# An antibody Fv against a bacterial ACB domain-containing protein

The starting design is an antibody Fv that sits on a mostly helical face of a bacterial ACB domain-containing protein, making nearly all its contacts through the heavy chain. All structures and binding outcomes here are computed predictions, not assay measurements.

Target: MSDTKKKFEAAAAAVLKAKKDPGSDMKLKLYAHYKQGTEGDVQGDKPGFTDFVNRAKYEAWAKLKGMSADDAQNAYIKLVDRITRE

Starting design: VH: EVQLVQSGAEVKKPGASVKVSCKASGYTLTEWLIHWVRQAPGQGLEWIGGIVPKNGYTKYRQKFQGRVTMTADTSTSTVYMELSSLRSEDTAVYYCARDRLYYRRGSIFLVTDVWGQGTLVTVSS VL: DVQVTQSPSSLSASVGDRVTITCRSSQSLKNPYDIILLSWYLHKPGKAPQLLIYEGSNLQSGVPDRFSGSGSGTDFTLTISSLQPEDFATYYCMQSISSSYTFGQGTKVEIK

Co-folded model of the target and the binder:
């Protein structure tokens, strides 16, 4: 297991303990980088306009298309570091 | 503190329209979804629809499709619900409520945690 | 649409009683990450509904621990371990697994 993957898993656990609500934009960024880092590029058809949450999730994940698992995991770690430092 | 403050009671005639406002404070409106729920006298809670204030996307319960319009003005942190072609059965207390995004284990989901105080709309001849 | 049905529609109880309300869904309310998208609300006339329980069993901040939620998949229970005077109200379950929310028809808890 790479050092990146170990740090990524630690960050995923640490974010659950964050005291401040980081806001919906940051939560979508966390979701998107987690999915890109674990599952790769976005899958399936883009949800319709009225499927609010799934469409937002899809759009956030789609922005990361082509990003490597390593890059996505590193970005996730940095996002969690920012959240937990505040 | 997070609050949703609604406009005052309205009395309308059949065939008219009503526009109820819901002003958010204590959080950024563009962070959350807002939905509307009503309760007619002697009835339970009935979901009408919802709006994403950031981009204006809406979903309405099919029963209200064509009669309801929801809009948001992010500059004033206010969401509106307009119901047209009013009938006596539209007499109800109308509530706005916000959905909060939760993030857990790679999942995003919604919880409806804060409600407005309600707006009585009476439709009578 | 996902249907949710409550039982009973009303009940009479005394202060100190244990009260149990059930909610049944037409389909599973569990998402792929095992998160249960069912919430319980308390509603009194003239007041805003109040969130009691989210995710099936999580107590909302500020809600007394005499309230608890349980269940899996399609069958859910709200329990009040020792009814207090302020708990006489109508209770609703709500599903949020779909983008079209639905409420149970409500359970009115009345003083005996």
């Amino acid at each position: 297991m790479s050092d990146t993957k170990k740090k990524f898993e630690a960050a995923a656990a640490a974010v659950l303990k964050a005291k401040k609500d980081p806001g919906s934009d940051m939560k979508l960024k966390l979701y998107a980088h987690y999915k890109q880092g674990t599952e790769g590029d976005v899958q399936g058809d883009k949800p319709g306009f009225t499927d609010f949450v799934n469409r937002a999730k899809y759009e956030a994940w789609a922005k990361l298309k082509g990003m490597s698992a390593d890059d996505a995991q590193n970005a996730y770690i940095k996002l969690v570091d920012r959240i937990t430092r505040e | 503190e997070v609050q949703l403050v609604q406009s005052g009671a309205e009395v309308k005639k059949p065939g008219a329209s009503v526009k109820v406002s819901c002003k958010a404070s204590g959080y950024t409106l563009t962070e959350w979804l807002i939905h509307w729920v009503r309760q007619a006298p002697g009835q339970g809670l009935e979901w009408i629809g919802g709006i994403v204030p950031k981009n204006g996307y809406t979903k309405y319960r099919q029963k209200f499709q064509g009669r309801v319009t929801m809009t948001a003005d992010t500059s004033t942190s206010t969401v509106y619900m307009e119901l047209s072609s009013l009938r006596s059965e539209d007499t109800a207390v109308y509530y706005c409520a916000r959905d909060r995004l939760y993030y857990r284990r790679g999942s995003i989901f919604l919880v409806t945690d804060v409600w407005g105080q309600g707006t009585l709309v009476t439709v009578s001849s | 649409d996902v249907q949710v049905t409550q039982s009973p529609s009303s009940l009479s109880a005394s202060v100190g009683d244990r009260v149990t309300i059930t909610c049944r869904s037409s389909q599973s309310l569990k998402n792929p990450y095992d998160i249960i998208l069912l919430s319980w609300y308390l509603h009194k006339p003239g007041k805003a509904p109040q969130l009691l329980i989210y995710e099936g069993s999580n107590l909302q901040s500020g809600v007394p621990d005499r309230f608890s939620g349980s269940g899996s998949g399609t069958d859910f229970t709200l329990t009040i371990s020792s009814l207090q005077p302020e708990d006489f109200a109508t209770y609703y379950c709500m599903q949020s697994i779909s983008s079209s929310y639905t409420f149970g028809q409500g359970t009115k808890v009345e003083i005996k």

Binder residues are labeled heavy or light and numbered sequentially along each chain. CDR-H3 lays heavy L101, Y103, I108 and L110 across a surface formed by target K27, L30, Y31, V53 and K57. CDR-H2 gathers around target F52, heavy E31 hydrogen-bonds to target S24, and light Y33 reaches target K35.

## CDR-H2 and the hydrophobic side chains of CDR-H3

The first candidate is heavy V52→A + heavy T58→I. The valine rests on target F52, while the threonine only grazes target T50 and F52. The modeled complex suggests that the pair leaves binding about where it started. Alanine still meets target F52 and isoleucine stays peripheral, so the interface seems little altered. Neither edit is kept.

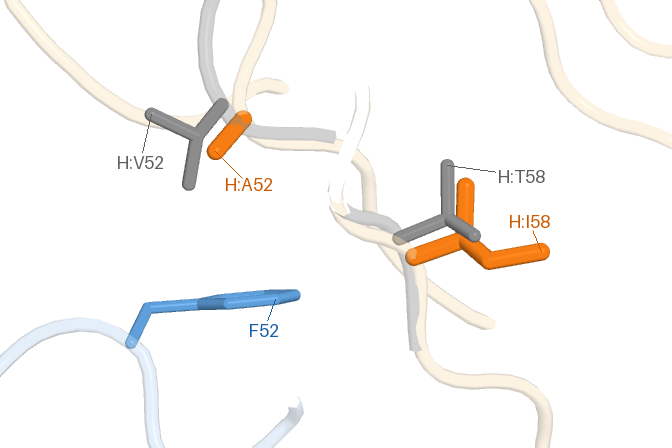
Heavy V52→A + heavy T58→I beside target F52, with old side chains gray, new ones orange and target residues blue. Here and below, any dashes link polar atoms that lie close in one sampled model; some don't hold up in repeat predictions, and the text doesn't count them.

Next comes heavy T30→S + heavy Y103→P. The threonine has no consistent target contact, whereas the tyrosine lies against target K27, L30 and Y31 and hydrogen-bonds to target Y76. This variant is predicted to bind far less tightly than the start, and it cannot be placed reliably on the target. Proline is the likelier cause, since it removes the ring and constrains the backbone, but the two edits are not separated.

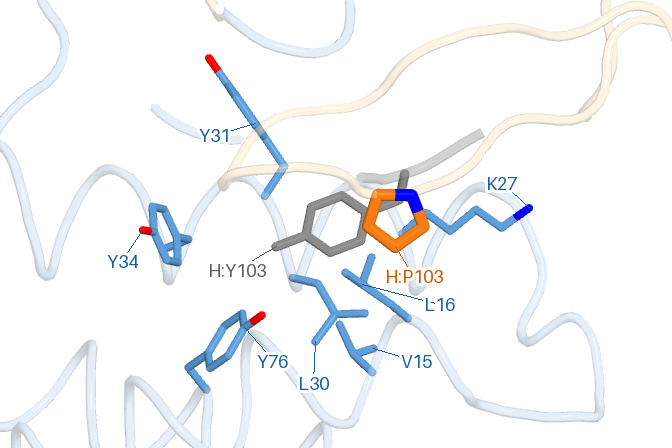
Heavy Y103→P among target K27, L30, Y31 and Y76.

Heavy L101→T + heavy G106→Y changes a leucine that meets target K27 through both packing and a backbone hydrogen bond, and a glycine that skims target Y31, Y34 and K35. With these edits, predicted binding weakens sharply. No dependable complex emerges. Threonine may offer too little hydrophobic surface, tyrosine may not fit where glycine did, or both.

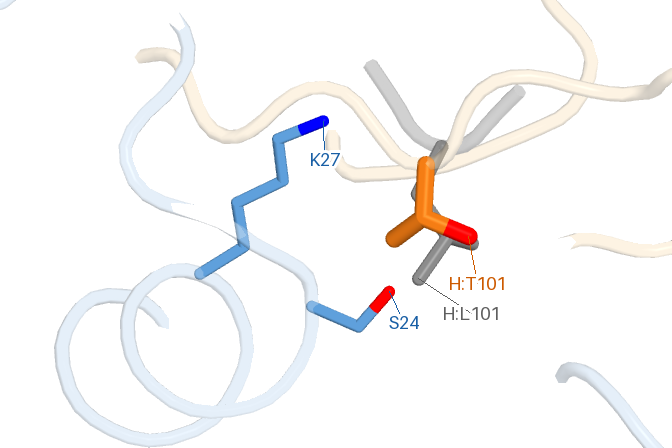
Heavy L101→T beside target S24 and K27.

Heavy Y57→E replaces a ring lying against target F49 and F52. The modeled complex suggests that this loosens binding relative to the start. Glutamate still touches target F49 and forms a salt bridge with target R55, but loses target F52. The ion pair apparently does not repay the cost of putting a charge beside two phenylalanines.

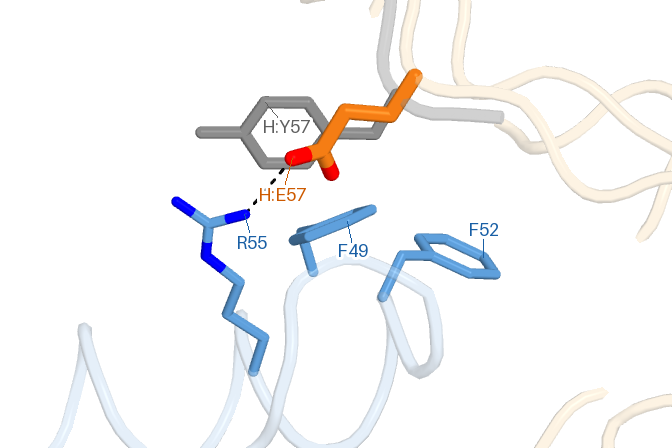
Heavy Y57→E with target F49, F52 and R55.

Heavy I108→W enlarges a side chain nestled among target K27, Y31, V53 and K57. This variant is expected to bind much less tightly than the start. Its position on the target becomes uncertain, probably because an indole needs more room than the site offers.

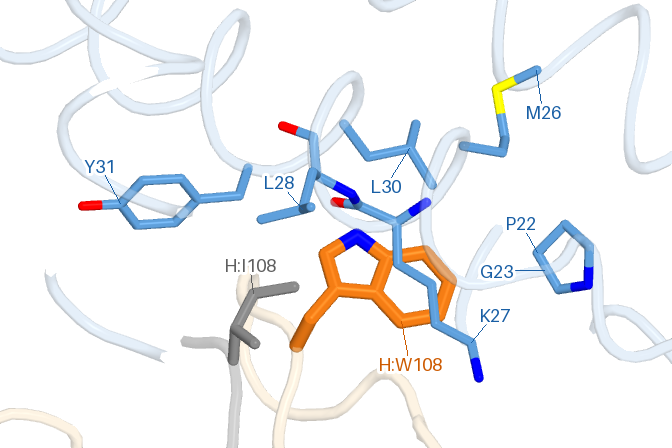
Heavy I108→W, laid onto the earlier design's pose, near target K27, L28, L30 and Y31.

Heavy I108→Y puts a different aromatic among the same four target residues. With tyrosine, computed binding also falls steeply. Again there is no trustworthy pose to inspect, but the two results together suggest a limit on bulk.

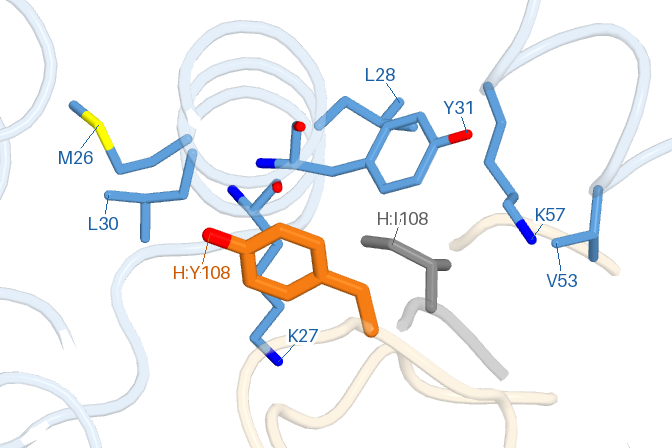
Heavy I108→Y, laid onto the earlier design's pose, near target K27, Y31, V53 and K57.

Heavy K59→L changes a lysine that leans on target F52. The modeled complex suggests essentially unchanged binding. Leucine makes the same contact, so the lysine probably contributes through its aliphatic stem more than its charge. The lysine stays.

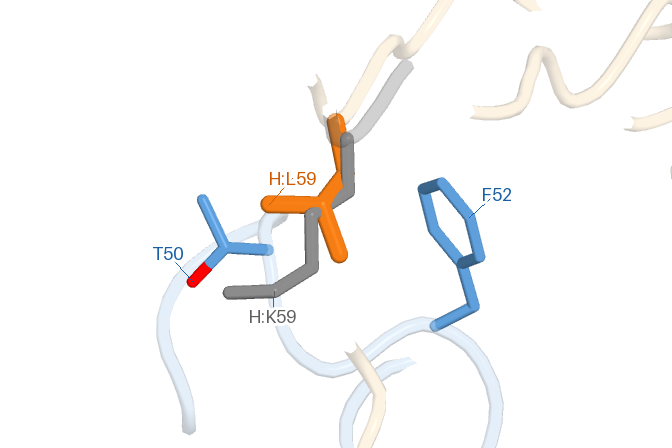
Heavy K59→L beside target T50 and F52.

Heavy Y103→F removes just the hydroxyl that bonds to target Y76, from the ring lying on target K27, L30 and Y31. Taken alone, this edit is predicted to make binding weaker than at the start. The hydrogen bond is gone, the ring retains only target Y31, and heavy I108 loses its contact with target K27. The hydroxyl seems to help seat the ring and perhaps the neighboring loop.

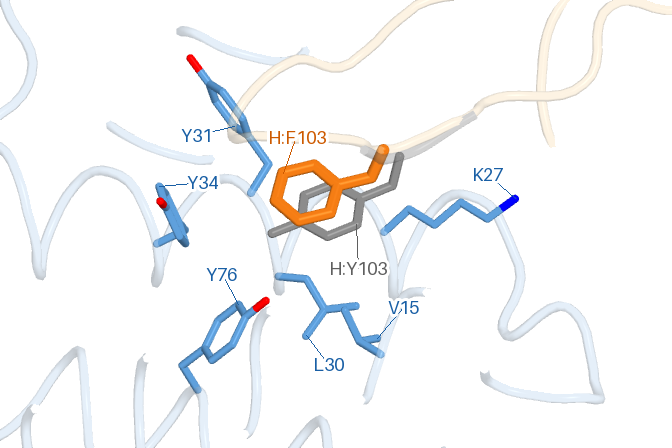
Heavy Y103→F with target K27, L30, Y31 and Y76.

Heavy Y57→H offers a smaller, more polar ring where tyrosine meets target F49 and F52. With histidine, predicted binding holds steady. Both contacts survive, which suggests that this patch has no specific need for tyrosine. The start remains the best design so far.

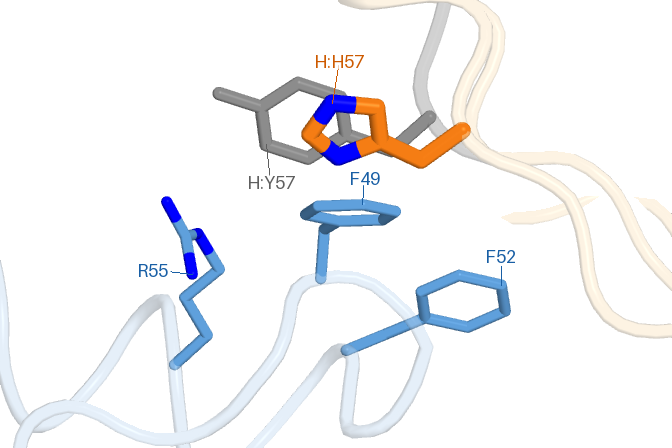
Heavy Y57→H with target F49, F52 and R55.

Heavy I108→V trims one carbon from the side chain between target K27, Y31, V53 and K57. The modeled complex suggests that this tightens binding. Valine keeps target K27 and K57, and heavy L101 gains a contact with target L28. A smaller hydrophobic residue may let the loop settle more comfortably, even though it touches less itself. This becomes the best design so far, and heavy V108 is carried forward.

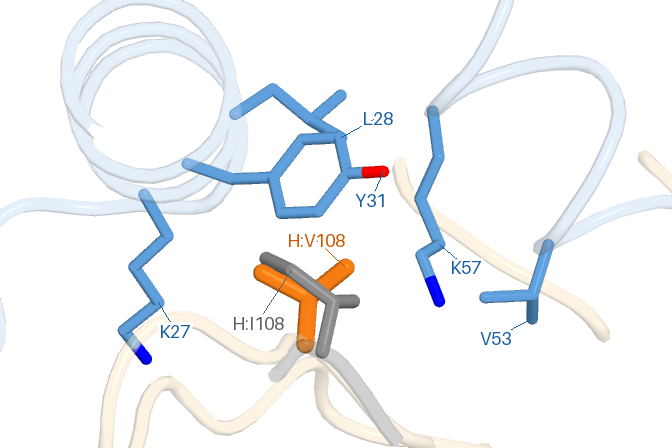
Heavy I108→V among target K27, L28, Y31, V53 and K57.

## The patch at target F49 and F52

On the valine background, heavy Y57→E again replaces the ring that covers target F49 and F52. The variant is expected to bind less tightly than the best design so far. This time glutamate touches only target F52, with no salt bridge, and heavy K59 loses target T50. The contacts differ between backgrounds while the outcome agrees, pointing to the carboxylate as a poor match for this patch.

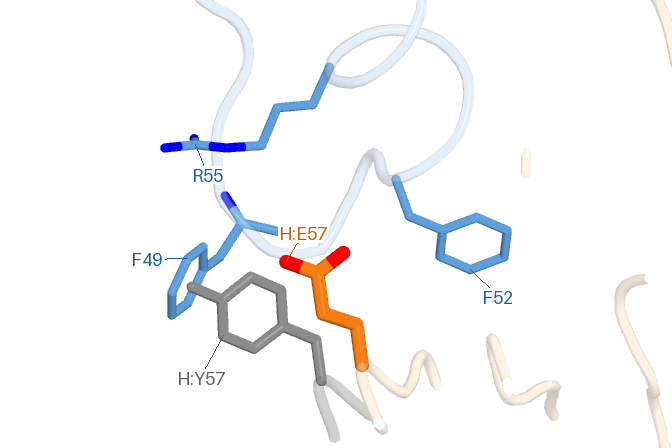
Heavy Y57→E near target F49, F52 and R55.

Heavy Y57→N exchanges the same ring for a small neutral amide. With asparagine, modeled binding stays about level. It contacts both target phenylalanines, while at target S24 a backbone hydrogen bond from heavy E31 replaces a bond from heavy W32. Since a polar, nonaromatic residue is tolerated, charge looks the likelier problem with glutamate. The edit is not kept.

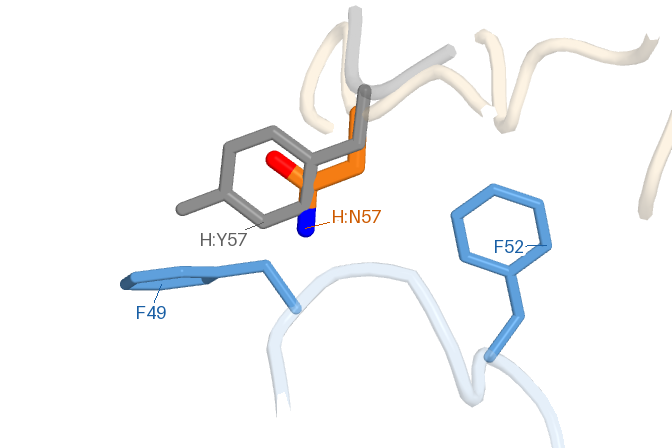
Heavy Y57→N against target F49 and F52.

## The surface around target K27

Heavy V108→T keeps the branched shape that contacts target K27 and K57 but swaps a methyl for a hydroxyl. The modeled complex suggests looser binding than in the best design so far. Threonine retains both contacts and adds target Y31 and a backbone hydrogen bond to target K57, yet heavy K59 comes away from target T50 and F52. The cost of burying a hydroxyl, or that loss in CDR-H2, may outweigh the local gains.

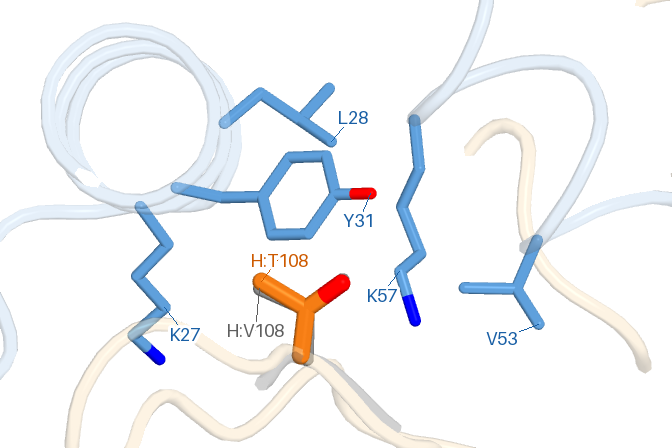
Heavy V108→T among target K27, Y31 and K57.

Heavy Y103→P + light Y33→T edits both chains. Here the heavy tyrosine lies against target V15, K27, L30 and Y31 and bonds to target Y76, while the light tyrosine bonds to target K35. The variant is predicted to bind far more weakly than the best design so far, with no reliable docking arrangement. Neither edit is isolated, though both candidates carrying this proline fare badly, which makes it the main suspect.

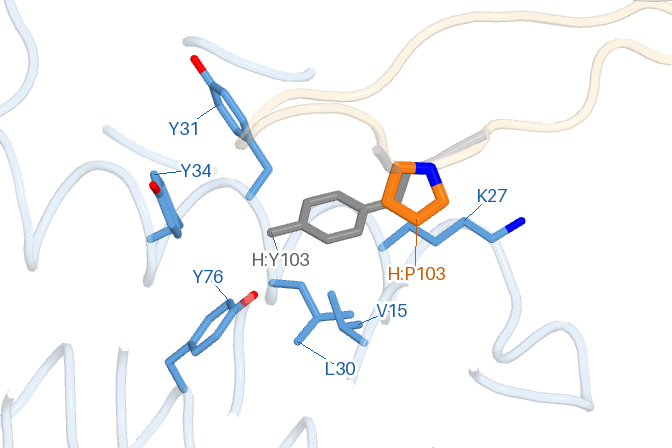
Heavy Y103→P with target V15, K27, L30, Y31 and Y76.

Heavy Y102→D changes a residue that only brushes target K27. With aspartate, computed binding drops sharply, and the complex is no longer well defined. The direct contacts do not explain this. The tyrosine might support the shape of CDR-H3, or the added charge might disturb it.

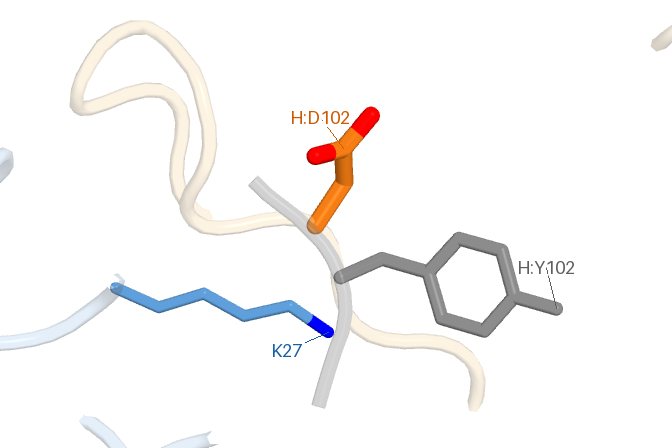
Heavy Y102→D beside target K27.

## The flanking contacts of both chains

Heavy Y57→F + heavy R100→K makes two conservative changes. The tyrosine rests on target F49 and F52. The arginine presses against target D21 and forms a salt bridge with it, but also lies near the like charge of target K27. The modeled complex suggests that the pair tightens binding over the best design so far. Phenylalanine keeps only target F52, and lysine preserves the salt bridge without the close approach to target K27. Reduced repulsion is a plausible reason, although neither edit can be credited alone. Both are carried forward.

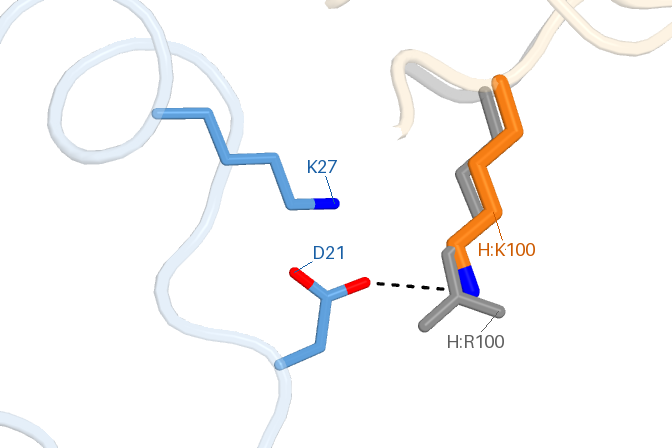
Heavy R100→K with target D21 and K27.

Light Y33→E replaces a tyrosine that, in this background, makes only a glancing contact with target K57. Taken alone, the edit is predicted to give far tighter binding than the best design so far. Glutamate lies against target K35 and forms salt bridges with both target K35 and K57, while heavy L101 shifts its packing from target L28 to K27. A carboxylate shared between two lysines probably suits this positive patch much better than a neutral ring. The edit is kept.

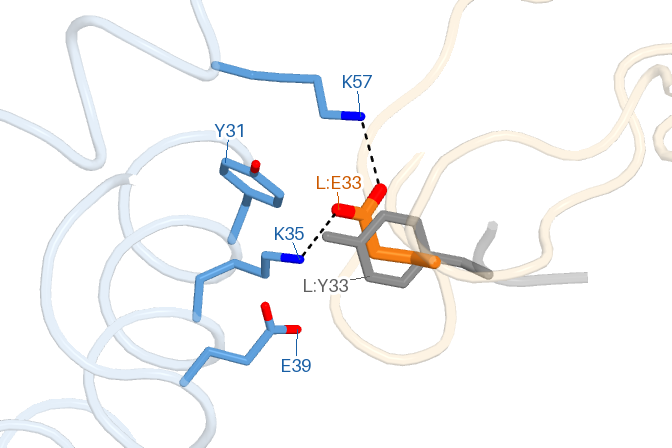
Light Y33→E with target Y31, K35, E39 and K57.

## The whole interface

The best design overall carries heavy Y57→F + heavy R100→K + heavy I108→V + light Y33→E. Its complex is modeled with confidence, and its predicted binding is far stronger than that of the start.

Final design: VH: EVQLVQSGAEVKKPGASVKVSCKASGYTLTEWLIHWVRQAPGQGLEWIGGIVPKNGFTKYRQKFQGRVTMTADTSTSTVYMELSSLRSEDTAVYYCARDKLYYRRGSVFLVTDVWGQGTLVTVSS VL: DVQVTQSPSSLSASVGDRVTITCRSSQSLKNPEDIILLSWYLHKPGKAPQLLIYEGSNLQSGVPDRFSGSGSGTDFTLTISSLQPEDFATYYCMQSISSSYTFGQGTKVEIK

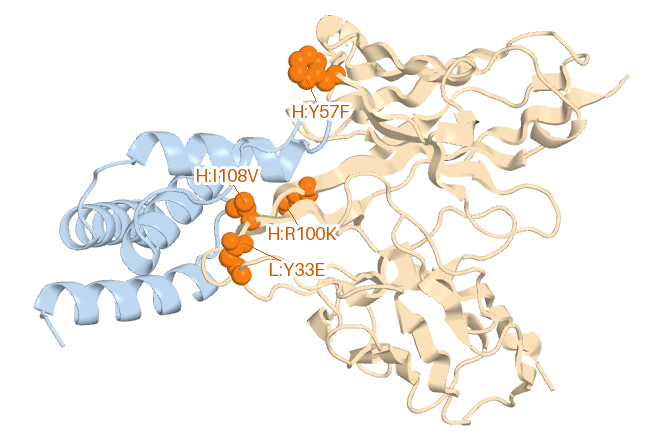
The final complex, with the target pale blue, the binder pale orange and the side chains that differ from the start as orange spheres.

The predictions favor a closely fitted CDR-H3 over target K27 and Y31. Heavy 103 does best as tyrosine, with its ring on the helix and its hydroxyl reaching target Y76. Heavy 108 prefers a small nonpolar side chain, valine ranking above both isoleucine and threonine. Heavy L101, Y102 and G106 are safest left alone, although only the tyrosine among them was changed in isolation.

Around that center, the predictions favor a neutral residue at heavy 57 against target F52, and accept either lysine or leucine at heavy 59. They favor complementary charges on the flanks: glutamate at light 33 for target K35 and K57 and, less certainly, lysine at heavy 100 for target D21. The changes to avoid are large aromatics at heavy 108, glutamate at heavy 57, aspartate at heavy 102, and loss of the tyrosine at heavy 103.